# Reading the interface of a minibinder against a PfkB protein

The target is a carbohydrate kinase PfkB domain-containing protein from Micromonospora sp.: MTFDPNARPAITPDVAQVLPRVERLVRLSDVVKVSDEDLGWYHPGADPVEVARAWTASGPVLVVVTRGADGSVLVRGDEVVTVPGVPVTVADTIGAGDTFMGALIDALVGLGAHGPTARGARRTEPGELRRAASRSASAAAITVSRPGADPPTPAELDAATQAATA

The starting minibinder has 64 residues: MPYFFNKSREISALFDRDGDDLDITVYFNDDRGIVLIELPDTGDIFSGTRREMRRIIDELREIL

Folding the sequences together gives this model.
């Protein structure tokens, strides 16, 4: 199971009520995607990467920390891999997190690291996970470059990633 | 609609621990048998198989 806590402080402002639920669900998860902003809300003053490391000790084999324009960080126990962000002129941030999550799920399915085989993410080559996160960031970049929550098609994403590597 | 998913359904007949409605949005990729669940009231997002999503819904009823 892949989980994104996707905090809603405007709706559920009391972190003391939210955090036990979130950490219980993290323990039941195989893969977690979480923003550094959400981690900062859960554990103020803590290093987001160290929180993610502790979470990988509790159950999940992989935690993906998203950092907006600063990219993402892939954490598997002691292994920490940084992934650079994708430069983009932002028109609208609505749907960025949802696009990243959907593209990450697509990439994990292709790697045999989702659903009943989700724990395969523990043994996935670091370069494969880095490419998955980079592709997910590219998808989110397309979404934020245009109005509304308008994710790319697979063809649009393929075209964008081929152009960047040309 | 999240990237990768192509169908959606809203379900409001589920109940939390106190018997209140638990609203969810369900997204599908039928070709891959993958499901994503989003809870608008908490923000929680889960993905996996239909069986995994049924189990997490049951867990959420105990938590919420």
């Amino acid at each position: 199971m892949t989980f994104d806590p996707n905090a809603r402080p405007a709706i559920t402002p009391d972190v003391a009520q939210v955090l036990p639920r979130v950490e219980r669900l993290v323990r039941l998860s195989d893969v977690v995607k979480v923003s550094d902003e959400d981690l900062g809300w859960y554990h103020p003053g803590a290093d987001p990467v160290e929180v993610a490391r502790a979470w990988t000790a509790s159950g999940p084999v992989l935690v993906v920390v998203t950092r907006g324009a600063d990219g993402s960080v892939l954490v598997r126990g002691d292994e920490v891999v940084t992934v650079p962000g994708v430069p983009v002129t932002v028109a609208d941030t609505i749907g960025a997190g949802d696009t990243f999550m959907g593209a990450l799920i697509d990439a994990l399915v292709g790697l045999g690291a989702h659903g009943p085989t989700a724990r395969g993410a523990r043994r996935t080559e670091p370069g494969e996970l880095r490419r998955a996160a980079s592709r997910s960031a590219s998808a989110a970049a397309i979404t934020v470059s245009r109005p509304g929550a308008d994710p790319p098609t697979p063809a649009e994403l393929d075209a964008a990633t081929q152009a960047a590597t040309a | 609609m999240p990237y990768f998913f192509n169908k959606s359904r809203e379900i409001s007949a589920l109940f939390d621990r106190d018997g209140d409605d638990l609203d969810i949005t369900v997204y599908f990729n039928d070709d891959r048998g993958i499901v994503l669940i989003e809870l608008p009231d908490t923000g929680d997002i889960f993905s996996g198989t239909r069986r995994e999503m049924r189990r997490i819904i049951d867990e959420l009823r105990e938590i919420l």

The site combines the target's N-terminal strand with neighboring helices and loops. The binder's fourth strand pairs with that strand, its helix lies against target Arg21, Arg24 and Leu25, and its aromatic loop, Tyr3 to Phe5, covers the area around target Ile105 and Asp106.

All structures and effects on binding here are computed, not measured. Each design is built from and compared with the reference, the best design so far. Residues belong to the binder unless marked as the target's.

## 1. F46K and E62A

How do F46K and E62A look for binding?

Result: Poor; predicted binding deteriorates sharply.

Phe46, on the fourth strand, nestles among target Met1, Phe3 and Leu25. Lysine hydrogen-bonds to target Ser29 but leaves the leucine, and its charge probably suits this greasy patch badly. Helix residue Glu62 has only a glancing contact to lose.

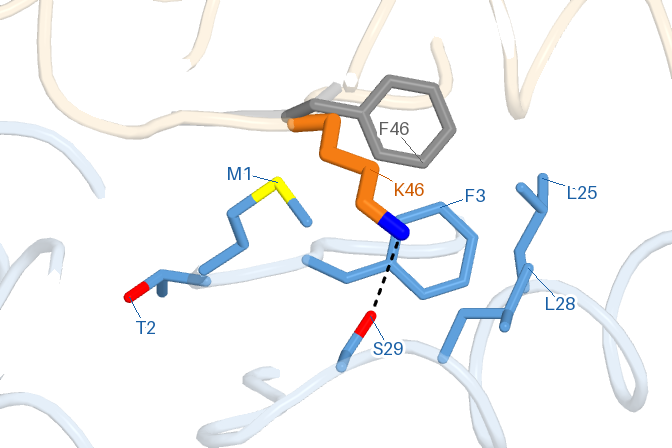
F46K near target Met1, Phe3, Leu25 and Ser29, with the old side chain gray, the new one orange and target residues blue. Each close-up shows one of several predicted models, with close polar atoms joined by dashes; the text follows the consensus of the predictions, so the two can differ.

## 2. D41Q and E52K

What do D41Q and E52K mean for target engagement?

Result: Weaker engagement is predicted.

On the helix, Lys52 removes a like-charge pairing with target Asp30, but gives up Glu52's hydrogen bond to the target Met1 backbone and its contact with target Gly115. That may be a poor trade. Loop position 41 only grazes the target either way.

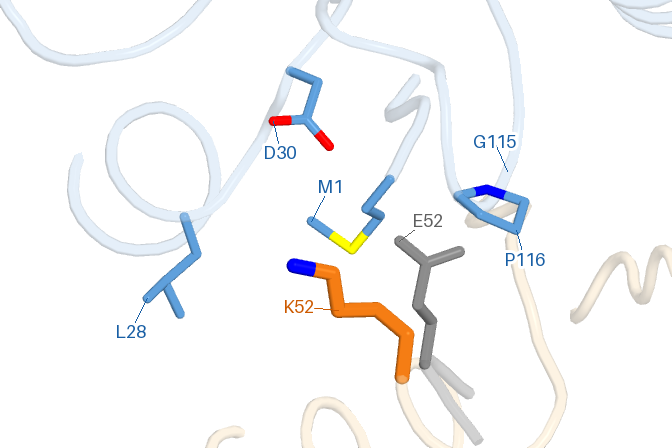
E52K near target Met1, Asp30 and Gly115.

## 3. F4Y and E38M

With F4Y and E38M, is predicted binding tighter, looser or the same?

Result: Looser, as modelled.

Tyr4 hydrogen-bonds to target Asp106, but both it and Phe5 lose target Ile105. On the third strand, Met38 removes a negative charge near target Asp98 and makes no lasting contact. The lost hydrophobic packing may outweigh that relief.

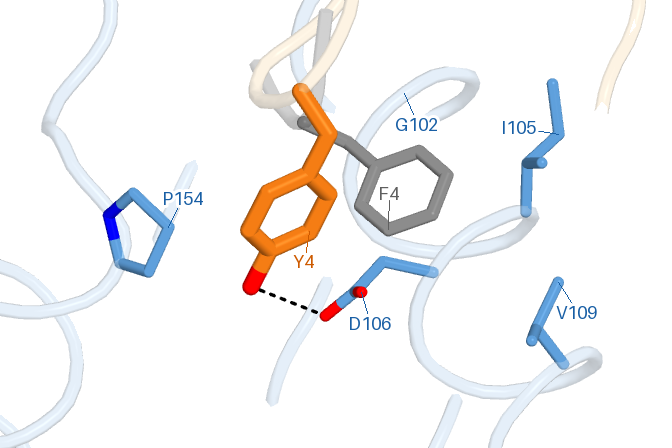
F4Y near target Ile105, Asp106 and Pro154.

## 4. L36E, F46M and E59D

Do L36E, F46M and E59D weaken the modelled interaction?

Result: Yes, it is predicted to weaken.

Met46 keeps phenylalanine's partners, but the shorter Asp59 loses the helix's salt bridge to target Arg24. Glu36 puts a third-strand charge near hydrophobic target Ile105. Any of the three could contribute.

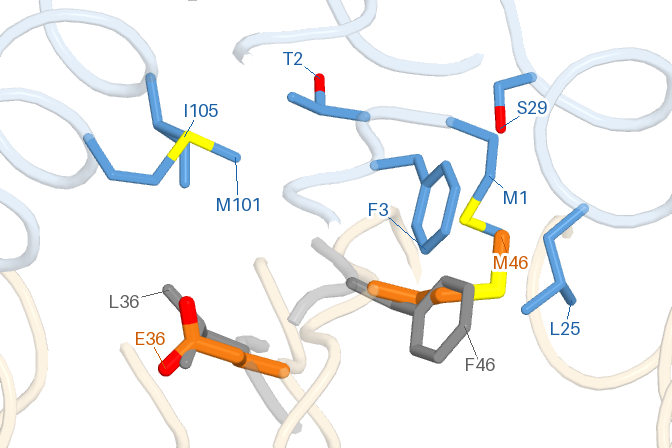
F46M and L36E with target Met1, Phe3, Leu25, Met101 and Ile105.

## 5. D44E and I45M

Do D44E and I45M push predicted affinity up or down?

Result: Computed affinity goes up.

Both sit on the pairing strand. Glu44 keeps the salt bridge to target Arg21 and also reaches target Pro5. Met45 preserves the backbone hydrogen bond to target Asp4 while adding packing against target Asp4 and Asp98. Longer side chains of similar chemistry seem to fill this region better. This design becomes the reference.

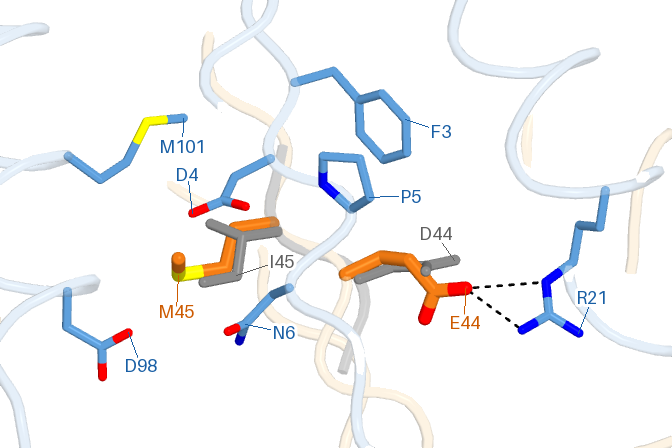
D44E and I45M with target Asp4, Pro5, Arg21, Asp98 and Met101.

## 6. F4Y and I63L

What is the binding outlook for F4Y and I63L?

Result: Poor, with a large predicted drop.

Tyr4 still meets target Ile105 and Asp106, and Leu63, at the end of the helix, still meets target Arg21, Arg24 and Leu25. These contacts do not explain the loss.

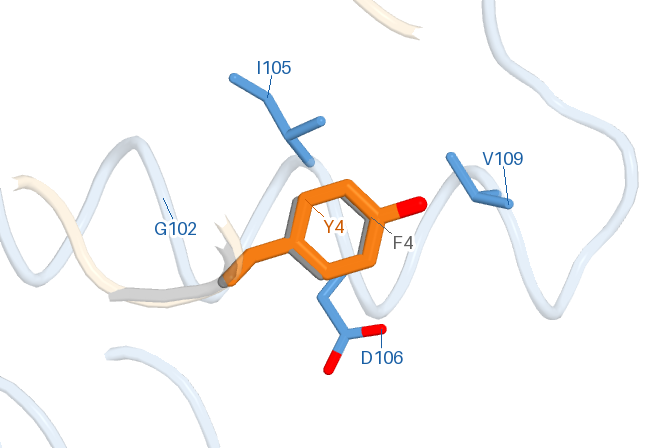
F4Y near target Ile105 and Asp106.

## 7. F4L, E44R and I56R

What happens to engagement with F4L, E44R and I56R?

Result: It is expected to weaken.

Arg44 trades the salt bridge with target Arg21 for hydrogen bonds to target Tyr42 and the target Asn6 backbone. Leu4 loses target Ile105, while Arg56, on the helix, bonds to the target Leu28 backbone. The new bonds apparently fail to cover the losses.

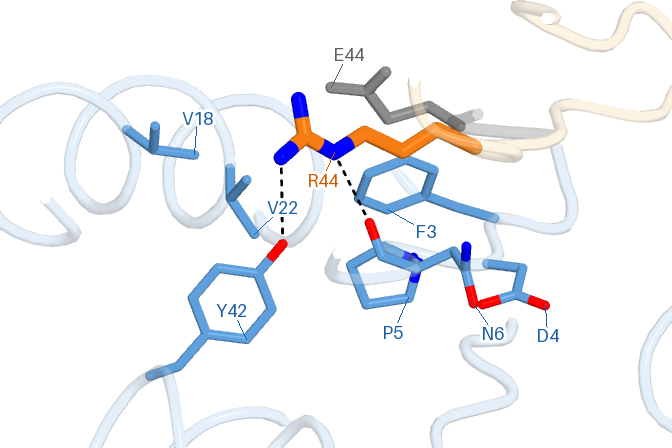
E44R near target Pro5, Asn6 and Tyr42.

## 8. R17K, E38K and I63V

What is the computed verdict on R17K, E38K and I63V: tighter, looser or the same?

Result: Tighter, by prediction.

Lys38 turns the like-charge pairing with target Asp98 into a salt bridge, a plausible source of the gain, though it is not tested alone. Val63 keeps isoleucine's partners, and loop position 17 makes no lasting contact. Asp41 also gains a backbone hydrogen bond to target Arg8. All three substitutions join the reference.

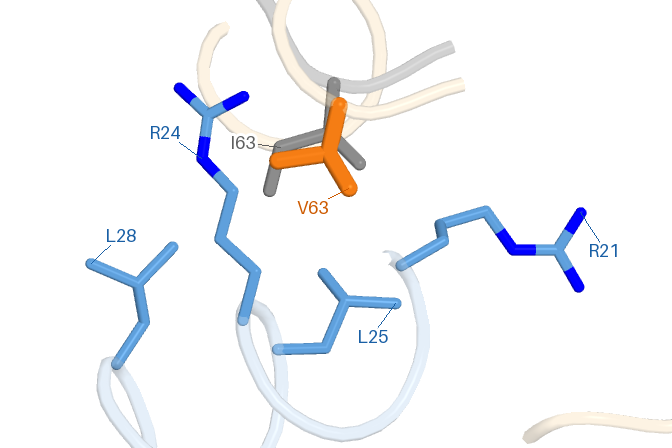
I63V near target Arg21, Arg24 and Leu25.

## 9. T49S and I56L

Do T49S and I56L loosen the predicted interaction?

Result: Yes, the modelled interaction weakens.

Ser49, on the fourth strand, settles against target Pro116, which threonine only brushes. Leu56 keeps contact with target Met1. Elsewhere, Leu36 loses target Met101 and Val63 loses target Leu25, suggesting that these conservative changes disturb packing farther away.

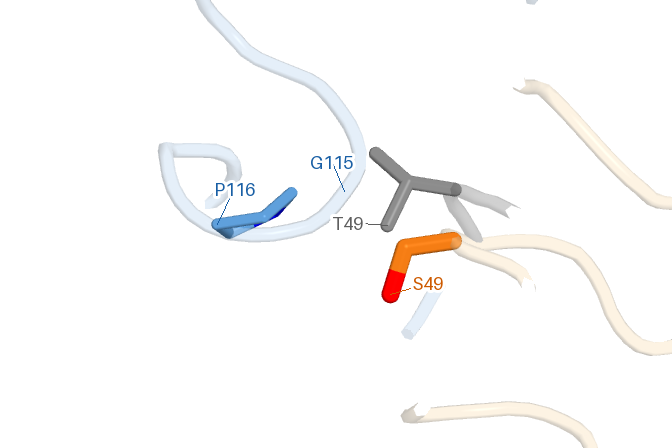
T49S near target Gly115 and Pro116.

## 10. F4G and D20N

Which way do F4G and D20N move predicted affinity?

Result: Computed affinity goes down.

Glycine removes the ring that rests against target Ile105 and Asp106, and probably makes the loop floppier. Loop position 20 has no lasting target contact before or after, so F4G is the likelier cause.

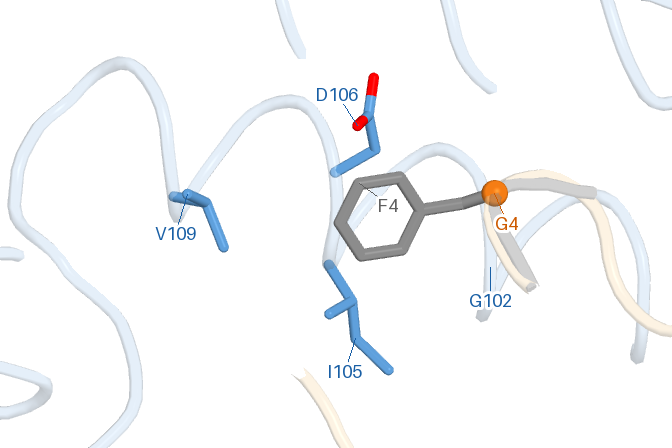
F4G near target Ile105, Asp106 and Val109.

## 11. F4G, D41E and I56L

How does binding fare with F4G, D41E and I56L?

Result: Badly; predicted binding falls steeply.

Position 4 again loses its contacts, and Glu41 gives up the backbone hydrogen bond to target Arg8 and close packing with target Ile11. Leu56 stays against target Met1. The damage in two separate loops may add up.

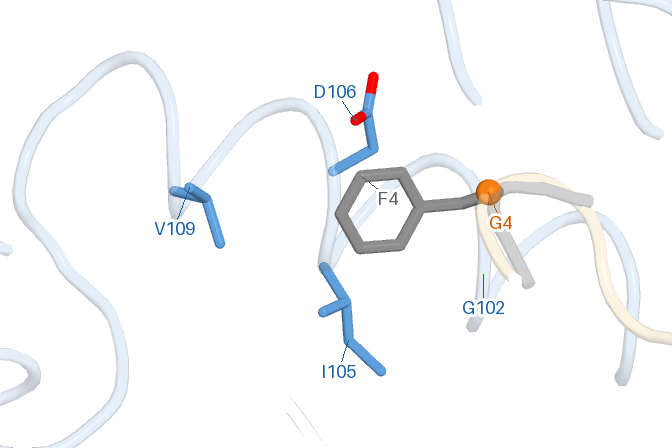
F4G with target Gly102, Ile105 and Asp106.

## 12. Y3F, E44R and I56A

What would you expect Y3F, E44R and I56A to do to engagement?

Result: Much weaker engagement is predicted.

Phe3 retains all of tyrosine's partners. Arg44, however, again forfeits the salt bridge to target Arg21, and the small Ala56 scarcely reaches target Met1. Those two look the more costly.

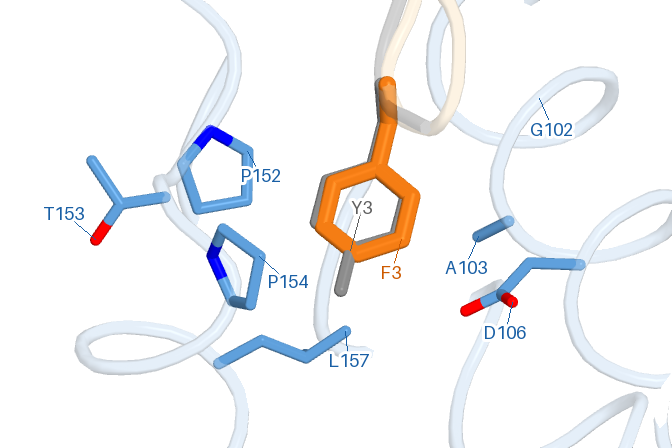
Y3F near target Ala103, Asp106, Pro152, Pro154 and Leu157.

## 13. P40E and I56L

Do P40E and I56L leave modelled binding tighter, looser or unchanged?

Result: Looser, as computed.

Glu40 adds a backbone hydrogen bond to target Arg8 where proline has no lasting contact, and Leu56 keeps target Met1. Losing proline's rigidity in the loop could matter, as could Glu52 approaching target Asp30, but the contacts give no clear explanation.

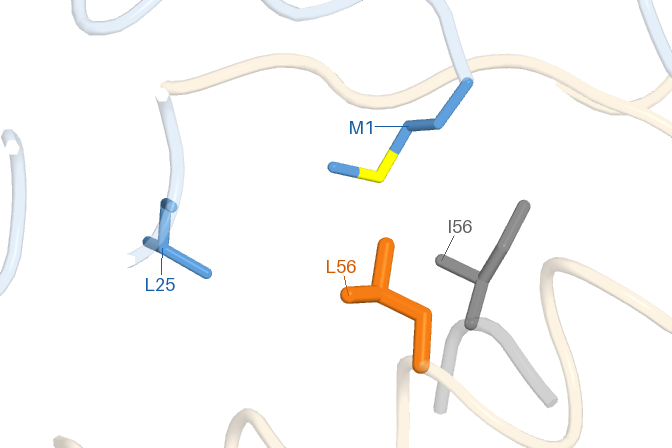
I56L near target Met1 and Leu25.

## 14. F5Q and D41G

Is the predicted interaction weaker with F5Q and D41G?

Result: Yes, it is expected to be far weaker.

Polar Gln5 leaves target Ile105, and neighboring Tyr3 and Phe4 shed contacts too. Gly41 loses the backbone hydrogen bond to target Arg8 and only skims target Ile11. Either loop could account for the decline.

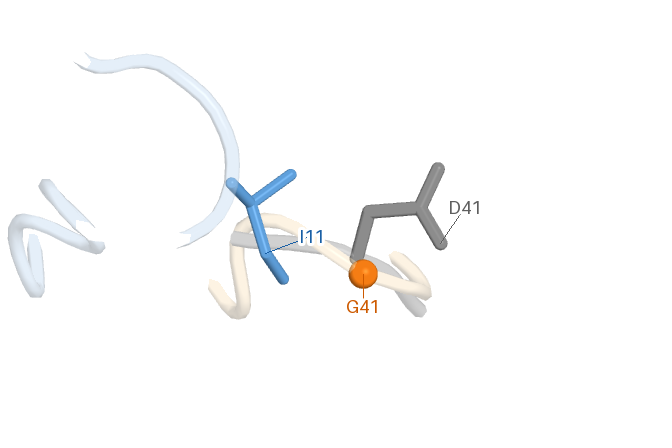
D41G near target Ile11.

## 15. D41N and G43I

Do D41N and G43I raise or lower computed affinity?

Result: Predicted affinity drops a long way.

Asn41 keeps target Ile11 but loses the backbone hydrogen bond to target Arg8. Ile43, on the fourth strand, now presses against that arginine, which glycine only grazes. A branched side chain may distort the backbone here, though the two effects cannot be separated.

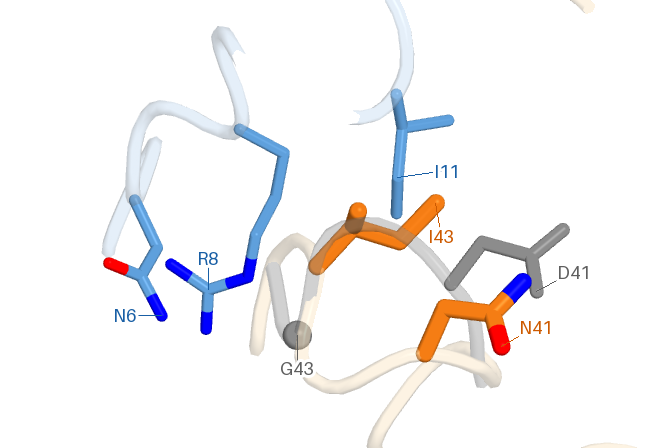
G43I and D41N with target Asn6, Arg8 and Ile11.

## 16. I34V, T49S and I56L

How do I34V, T49S and I56L look for binding?

Result: Unfavorable; predicted binding declines.

On the third strand, the shorter Val34 keeps target His114 but loses target Val109. The other two substitutions repeat design 9, with a similar outcome, so valine's own cost is unclear.

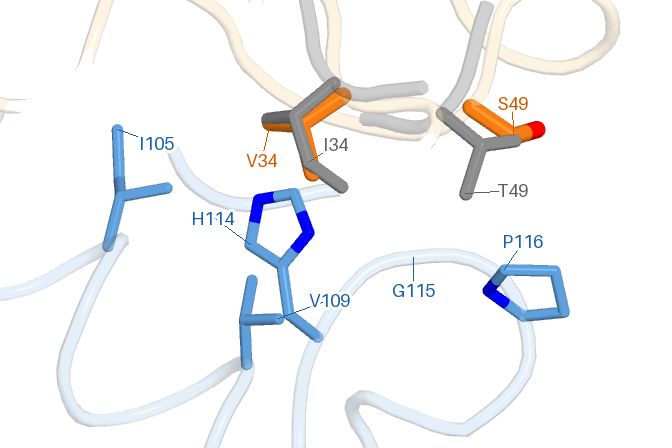
I34V and T49S with target Val109, His114 and Pro116.

## The overall best design

Design 8 carries R17K, E38K, D44E, I45M and I63V. It has a confidently modelled interface and is predicted to bind far better than the starting design.

Its sequence is: MPYFFNKSREISALFDKDGDDLDITVYFNDDRGIVLIKLPDTGEMFSGTRREMRRIIDELREVL

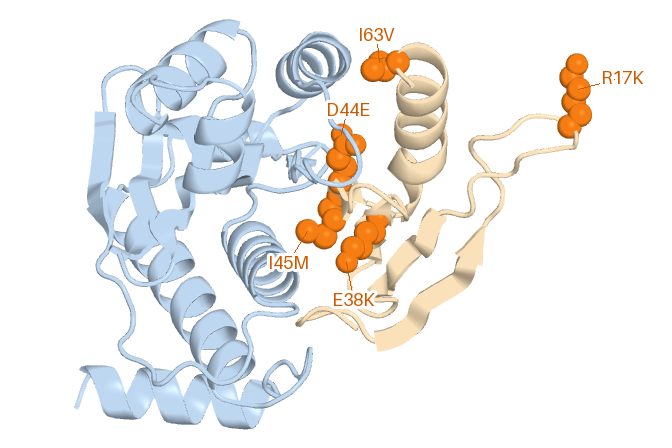
The final complex, with the target pale blue, the binder pale orange and side chains that differ from the start as orange spheres.

## What this target wants

The predictions favor a binder strand paired with target Thr2 and Asp4, carrying a long acidic residue at 44 for target Arg21, a flexible hydrophobic one at 45 and phenylalanine at 46. Beside it, they favor a positive charge at 38 facing target Asp98.

Around this core, they favor aromatic rings at 3 to 5, with phenylalanine at 4 and 5, and Asp41 and Gly43 near target Arg8. On the helix, they favor Glu52 and Ile56, while valine appears sufficient at 63.

Designs fare worse in the predictions with a positive charge at 44, 46 or 52, a missing ring at 4 or 5, or any tested replacement at 4, 41 or 56, even a conservative one. Because the substitutions always come in groups, each single-position preference remains an inference.